Researcher: Which surface does this nanobody cover on the RusA-like Holliday junction resolvase from Treponema?

The target sequence is: MNYIFTLRGEVPAKKNNRQTLPNKKTIPSKNYQKWHEMALFSLIFQRKSQKLEKPLNQELHIEITLTHGDFRRRDGDNATSSILDTLMDSNIIEDDTWHFCRKITVENLYKKNEPSCTIRITDYK

The starting nanobody is: DVQLQESGGGSVQAGGSLTLSCTASGLISSRYPLGWYRQAPGKERELIATILSKSRTEYKDSVQGRFIITRDNTGDNTKSTVTLQMNRLKPEDTAVYYCNTLGRRNYPETWGQGTRVTVSS

This is the structural model for those sequences.
């Protein structure tokens, strides 16, 4: 099988810049929450348009191509958890444990002021 | 539990307009997308428009520019009304139109009963 999803914008790190609430608990940053809401909406539309009705529950290869819009310093795997969590939340994949996500490939590219993300999901061989 | 009720279907001549309405009742967050599907005779149901908020909508290419989806949440999130304004209707827009909650993790998909739209030449 072969599914392709696209997202506009820079993918923020889920674990960085977390907010501390008055009760000392932490939650994701406002930037992540805004991105996640928009990404979730887009992925649900794309999933339904490709007739992917139930989460993929087999062994997968997930290829993530991140196009950065600037040269800010970022860890090369910084966005991976953000993408995997959102794929689960949108019912595209059932789980992100190693039993399902057998191979994860991340490629980092650059296009000035045009950040984006492409996600290709194929069967793991 | 969310319940969906469509209304506004009917017959119209090509080039005309119709407005469909969907009332979603039950506990609905304004953060959950709602959408419209249609099923023409002998064809599979197809997703044609989705809405999360006033500024977040998506359309299938075949209806882009002709159909406008809008959403109004009233009260304390116990009711949501989604409207599909259909303009410049064509005979190929003839279908049963369904409102839908689109499904996501922990929030199962819910369908309305459908409303029939007939567009004559």
């Amino acid at each position: 099988m072969n599914y392709i999803f696209t997202l506009r914008g820079e993918v923020p790190a889920k674990k960085n810049n977390r907010q501390t609430l008055p009760n000392k608990k932490t939650i994701p940053s406002k930037n992540y929450q805004k991105w996640h809401e928009m990404a979730l909406f887009s992925l649900i539309f794309q999933r339904k348009s490709q007739k992917l009705e139930k989460p993929l529950n087999q062994e997968l290869h997930i290829e993530i191509t991140l196009t950065h819009g600037d040269f800010r310093r970022r860890d090369g795997d910084n966005a991976t958890s953000s993408i995997l969590d959102t794929l689960m939340d949108s019912n595209i994949i059932e789980d992100d444990t190693w039993h399902f996500c057998r191979k994860i490939t991340v490629e980092n590219l650059y296009k000035k002021n045009e950040p984006s993300c492409t996600i290709r999901i194929t069967d793991y061989k | 539990d969310v319940q969906l009720q469509e209304s506004g279907g009917g017959s119209v001549q090509a080039g005309g307009s119709l407005t469909l309405s969907c009332t979603a009742s039950g506990l609905i967050s304004s953060r959950y997308p709602l959408g419209w599907y249609r099923q023409a005779p002998g064809k599979e149901r197809e997703l044609i428009a989705t809405i999360l908020s006033k500024s977040r909508t998506e359309y299938k290419d075949s209806v882009q520019g002709r159909f406008i989806i809008t959403r109004d949440n009233t009260g304390d999130n116990t009711k949501s009304t989604v409207t599909l304004q259909m303009n410049r209707l064509k005979p190929e827009d003839t279908a049963v139109y369904y409102c839908n909650t689109l499904g996501r993790r922990n929030y199962p998909e819910t369908w309305g009963q459908g409303t029939r739209v007939t567009v004559s030449s």

Modeller: It covers a helical face running from target Glu37 to Ser49, the loop after it, and a neighbouring patch from Met88 to Asn91. Numbering is sequential along each chain and follows no antibody scheme. All the structures and binding effects here are computed, and none is measured.

Researcher: Binder Glu109 in CDR3 forms a salt bridge with target Lys48 but lies near the like-charged Glu53. What does E109S do?

Modeller: Predicted affinity decreases sharply from the baseline, the best design so far. The mutant cannot be placed reliably on the target. Serine removes the charge, so the bridge probably matters more than the repulsion.

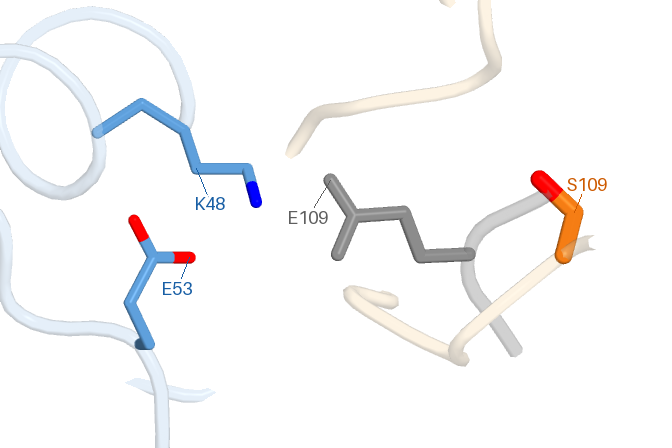
E109S overlaid on the baseline pose, with the old side chain gray, the new one orange, and target Lys48 and Glu53 blue. Dashes in these pictures mark polar contacts in a single prediction; the discussion ignores those that don't recur across predictions.

Researcher: In CDR2, binder Leu52 rests against target Glu37 and Phe41. How does L52R fare?

Modeller: There is a large decrease in predicted affinity. Arginine could in principle pair with Glu37, but no dependable binding arrangement emerges. It may be too long for this spot.

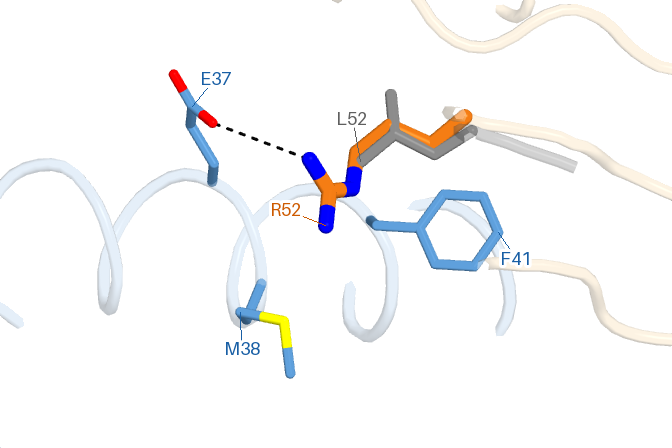
L52R beside target Glu37, Met38 and Phe41.

Researcher: And L52F, which offers those same two target residues an aromatic ring?

Modeller: Predicted affinity again decreases steeply. The mutant's position is uncertain, so crowding by the ring is only a guess.

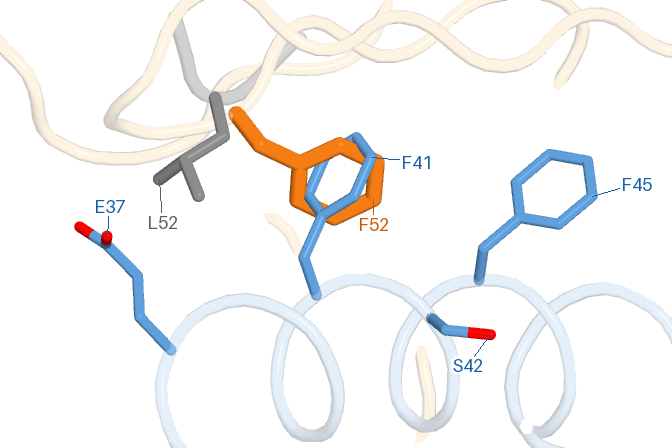
L52F overlaid on the baseline pose, with target Glu37, Phe41, Ser42 and Phe45.

Researcher: Binder Arg105 in CDR3 touches target Met88 and Asp89, salt-bridges to Asp89, and makes backbone hydrogen bonds with Asp89 and Asn91. What about R105L?

Modeller: Predicted affinity decreases, and the new contacts cannot be trusted. Leucine cannot pair with an acidic side chain, which may contribute.

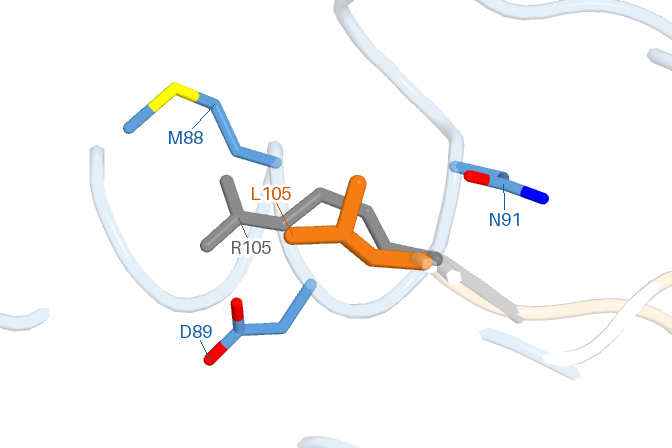
R105L with target Met88, Asp89 and Asn91.

Researcher: L102F enlarges a CDR3 leucine that lies against target Ile44 and Lys48, with a backbone hydrogen bond to Arg47. What follows?

Modeller: A decrease in predicted affinity, with no well-defined complex. Perhaps the rigid ring fits poorly and shifts the loop away from Arg47.

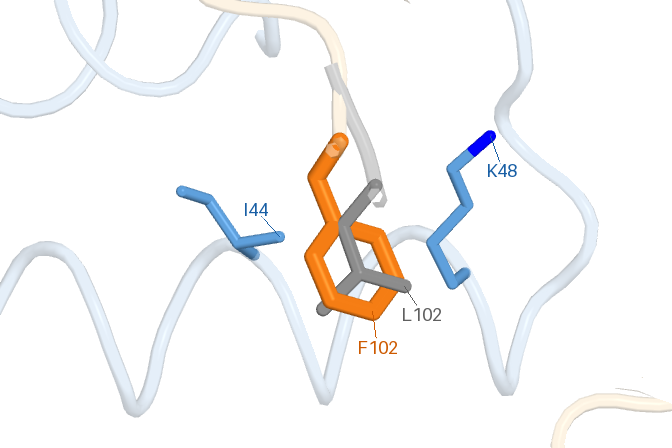
L102F with target Ile44 and Lys48.

Researcher: E109R reverses the binder's charge beside target Lys48 and Glu53. How does that compare?

Modeller: Predicted affinity decreases greatly, and the placement is unreliable. Arginine might attract Glu53, but like serine it gives up the bridge to Lys48, and it could also repel that lysine.

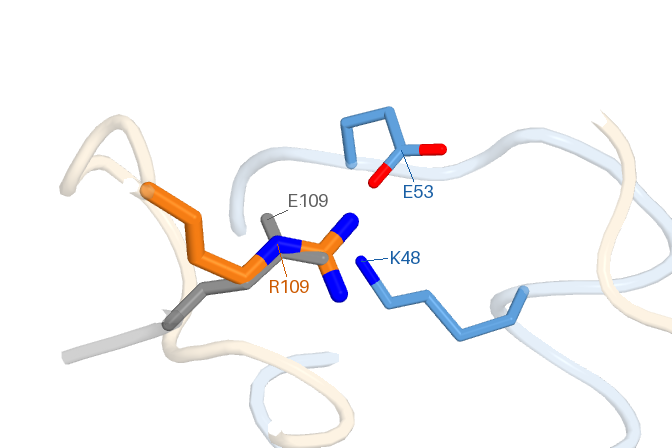
E109R overlaid on the baseline pose, with target Lys48 and Glu53.

Researcher: What if binder Leu52, against target Glu37 and Phe41, becomes more flexible through L52M?

Modeller: Predicted affinity decreases. Methionine touches the same two residues, so the contacts do not explain the difference.

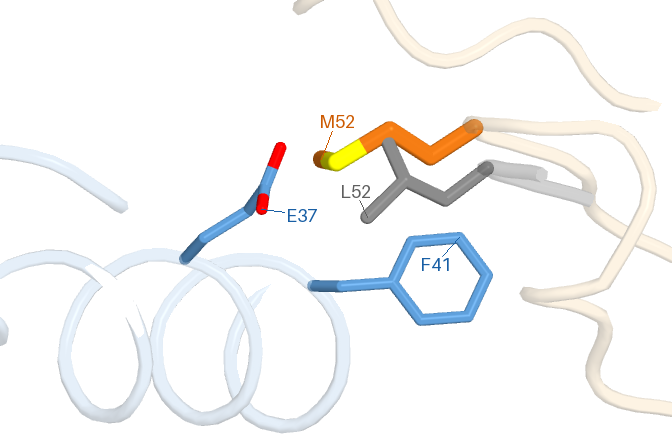
L52M with target Glu37 and Phe41.

Researcher: R105T puts a short polar residue where the binder's arginine meets target Met88, Asp89 and Asn91. What is the effect?

Modeller: The decrease in predicted affinity is large, and no convincing complex appears. Threonine cannot make the salt bridge, and its branching next to the backbone may disturb the loop's hydrogen bonds.

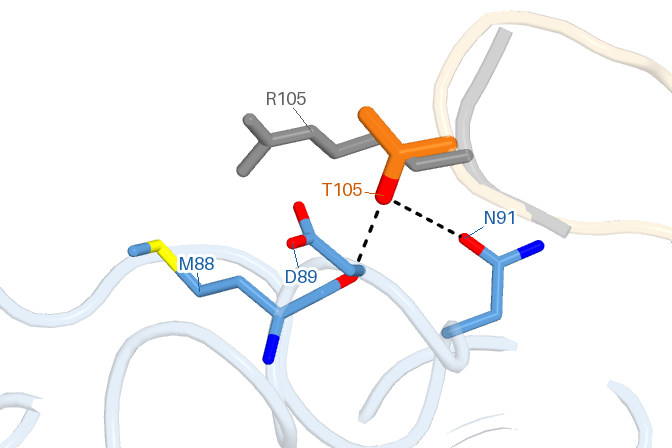
R105T with target Met88, Asp89 and Asn91.

Researcher: Binder Thr57 in CDR2 only grazes target Phe41. What happens with T57W?

Modeller: Predicted affinity is essentially unchanged. Tryptophan also just brushes Phe41, so its extra bulk probably lies outside the interface. The starting design remains the baseline.

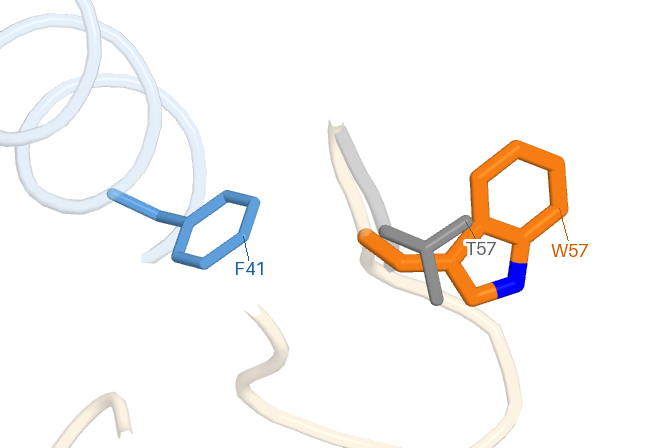
T57W near target Phe41.

Researcher: Next to it, binder Glu58 lies against target Phe41 and Phe45. How does E58L do?

Modeller: Predicted affinity increases, and this mutant becomes the baseline. Leucine contacts the same two rings, and likely suits them because it covers nonpolar surface without the cost of burying a charge. The gain comes despite the loss of a salt bridge between binder Arg31 and target Glu37.

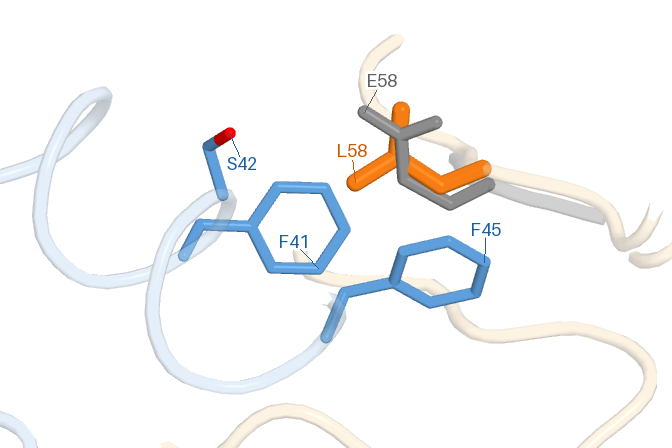
E58L with target Phe41, Ser42 and Phe45.

Researcher: With Leu58 in place, L52D puts an acid where binder Leu52 touches target Glu37 and Phe41. What results?

Modeller: An increase in predicted affinity, so L52D is carried forward too. Asp52 keeps the Phe41 contact and no longer touches Glu37. Binder Lys54 now salt-bridges to Glu37, and binder Arg56 gains contact with Phe41. The short polar side chain may let CDR2 settle so that these neighbours engage. Whether that depends on Leu58 is untested.

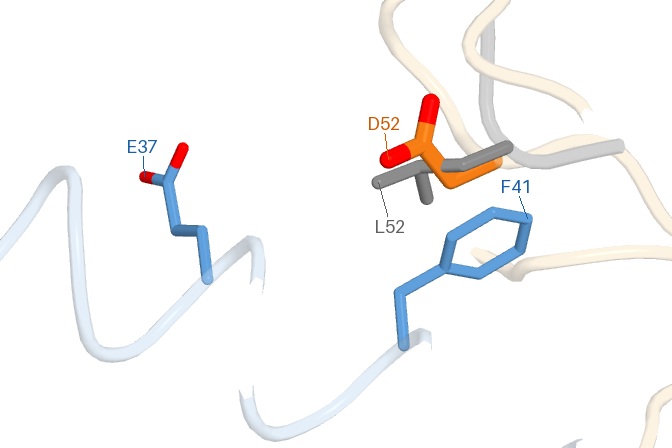
L52D with target Glu37 and Phe41.

Researcher: Binder Asp52 now touches only target Phe41. What about D52V, which is similarly small but nonpolar?

Modeller: Predicted affinity decreases sharply, leaving no trustworthy picture of the contacts. Small size alone seems insufficient. The loop may need aspartate's charge or hydrogen bonding, or may tolerate valine's branching poorly.

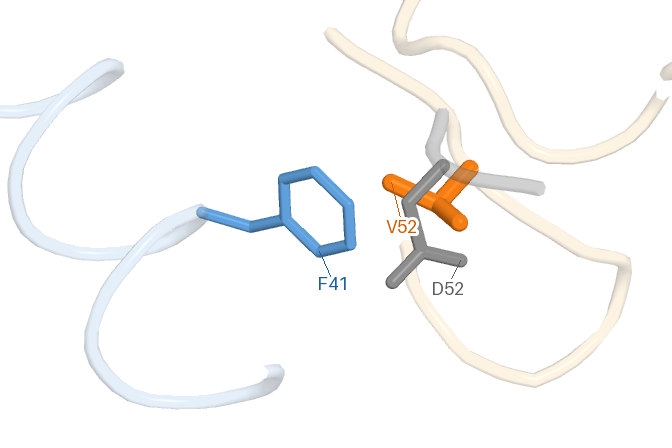
D52V with target Phe41.

Researcher: In this baseline, binder Arg105 touches target Met88 and Asp89 and keeps its backbone hydrogen bonds to Asp89 and Asn91, but shows no salt bridge. How does R105T fare here?

Modeller: Once more, predicted affinity decreases greatly and the placement is uncertain. That suggests arginine supplies more than a salt bridge, perhaps packing or a backbone shape that threonine disfavors.

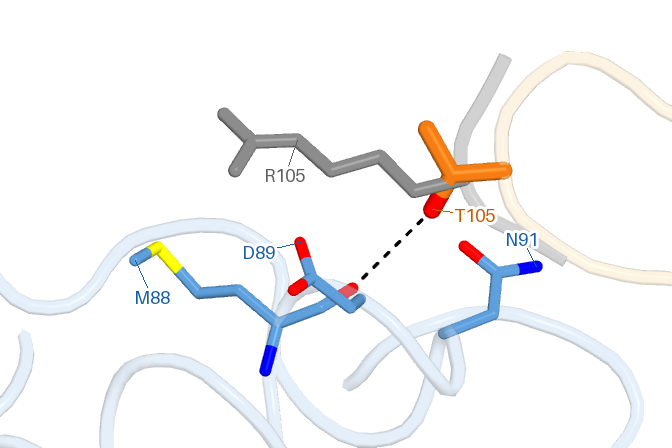
R105T in the Asp52 and Leu58 background, with target Met88, Asp89 and Asn91.

Researcher: Its CDR3 neighbour Arg104 lies across target Leu40 and Ile44. What does R104Y do?

Modeller: Predicted affinity increases, and the mutation joins the baseline. Tyrosine keeps both contacts and adds target Ser90. Its ring plausibly suits the two nonpolar side chains better than a charged arginine does. Elsewhere, binder Leu58 gains contact with target Ser42, while binder Leu47 loses one with target Lys48.

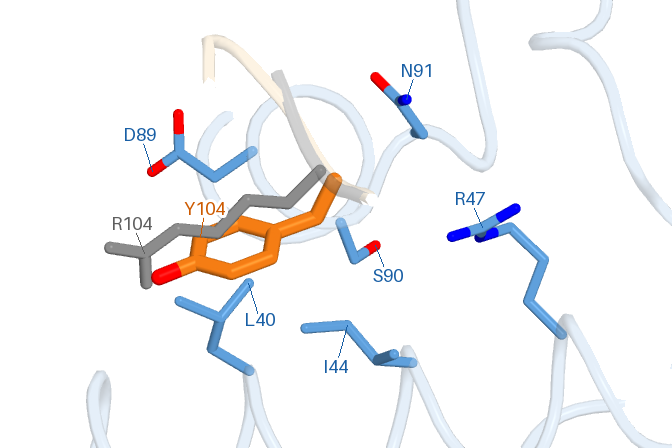
R104Y with target Leu40, Ile44, Arg47, Asp89, Ser90 and Asn91.

Researcher: Beside Tyr104, binder Arg105 touches and salt-bridges to target Asp89, with both backbone hydrogen bonds intact. What if R105G removes the side chain?

Modeller: Predicted affinity decreases. Glycine keeps only the backbone hydrogen bond to target Asn91, although binder Leu47 regains its contact with target Lys48. Losing every interaction with Asp89 is the likely cause, perhaps along with a looser loop.

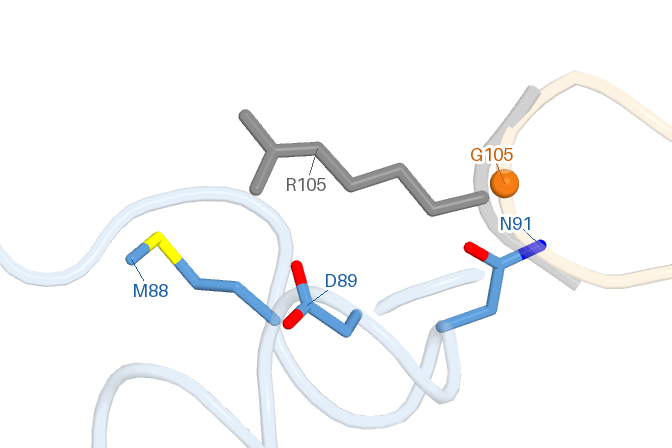
R105G with target Met88, Asp89 and Asn91.

Researcher: Which design comes out best overall?

Modeller: The one carrying E58L, L52D and R104Y. Its predicted affinity is far above that of the start, and its interface is modelled with confidence.

Its sequence is: DVQLQESGGGSVQAGGSLTLSCTASGLISSRYPLGWYRQAPGKERELIATIDSKSRTLYKDSVQGRFIITRDNTGDNTKSTVTLQMNRLKPEDTAVYYCNTLGYRNYPETWGQGTRVTVSS

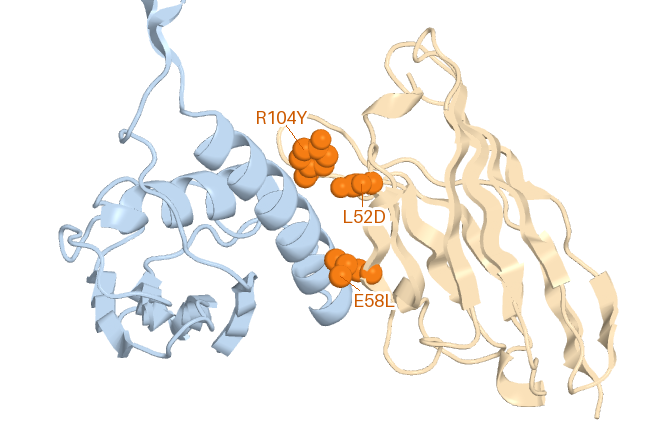
The final complex, with the target pale blue, the binder pale orange, and binder Asp52, Leu58 and Tyr104 as orange spheres.

Researcher: What does this target want from a binder?

Modeller: The predictions favor nonpolar or aromatic side chains over the hydrophobic face of the helix: binder Leu58 on target Phe41 and Phe45, and binder Tyr104 on target Leu40 and Ile44. Binder position 102, also on Ile44, does better with leucine than phenylalanine. Binder Pro33, Leu47 and Thr50 help cover the target's two phenylalanines, though no mutant tests them.

Around that face, the predictions favor complementary charges: binder Arg105 at target Asp89, with its backbone hydrogen bonds, and binder Glu109 at target Lys48. At binder position 52 they favor aspartate, apparently because it helps neighbouring Lys54 reach target Glu37.

They argue against arginine, phenylalanine, methionine or valine at position 52, against leucine, threonine or glycine at 105, and against removing or reversing the charge at 109. Extra bulk at position 57 brings no predicted benefit.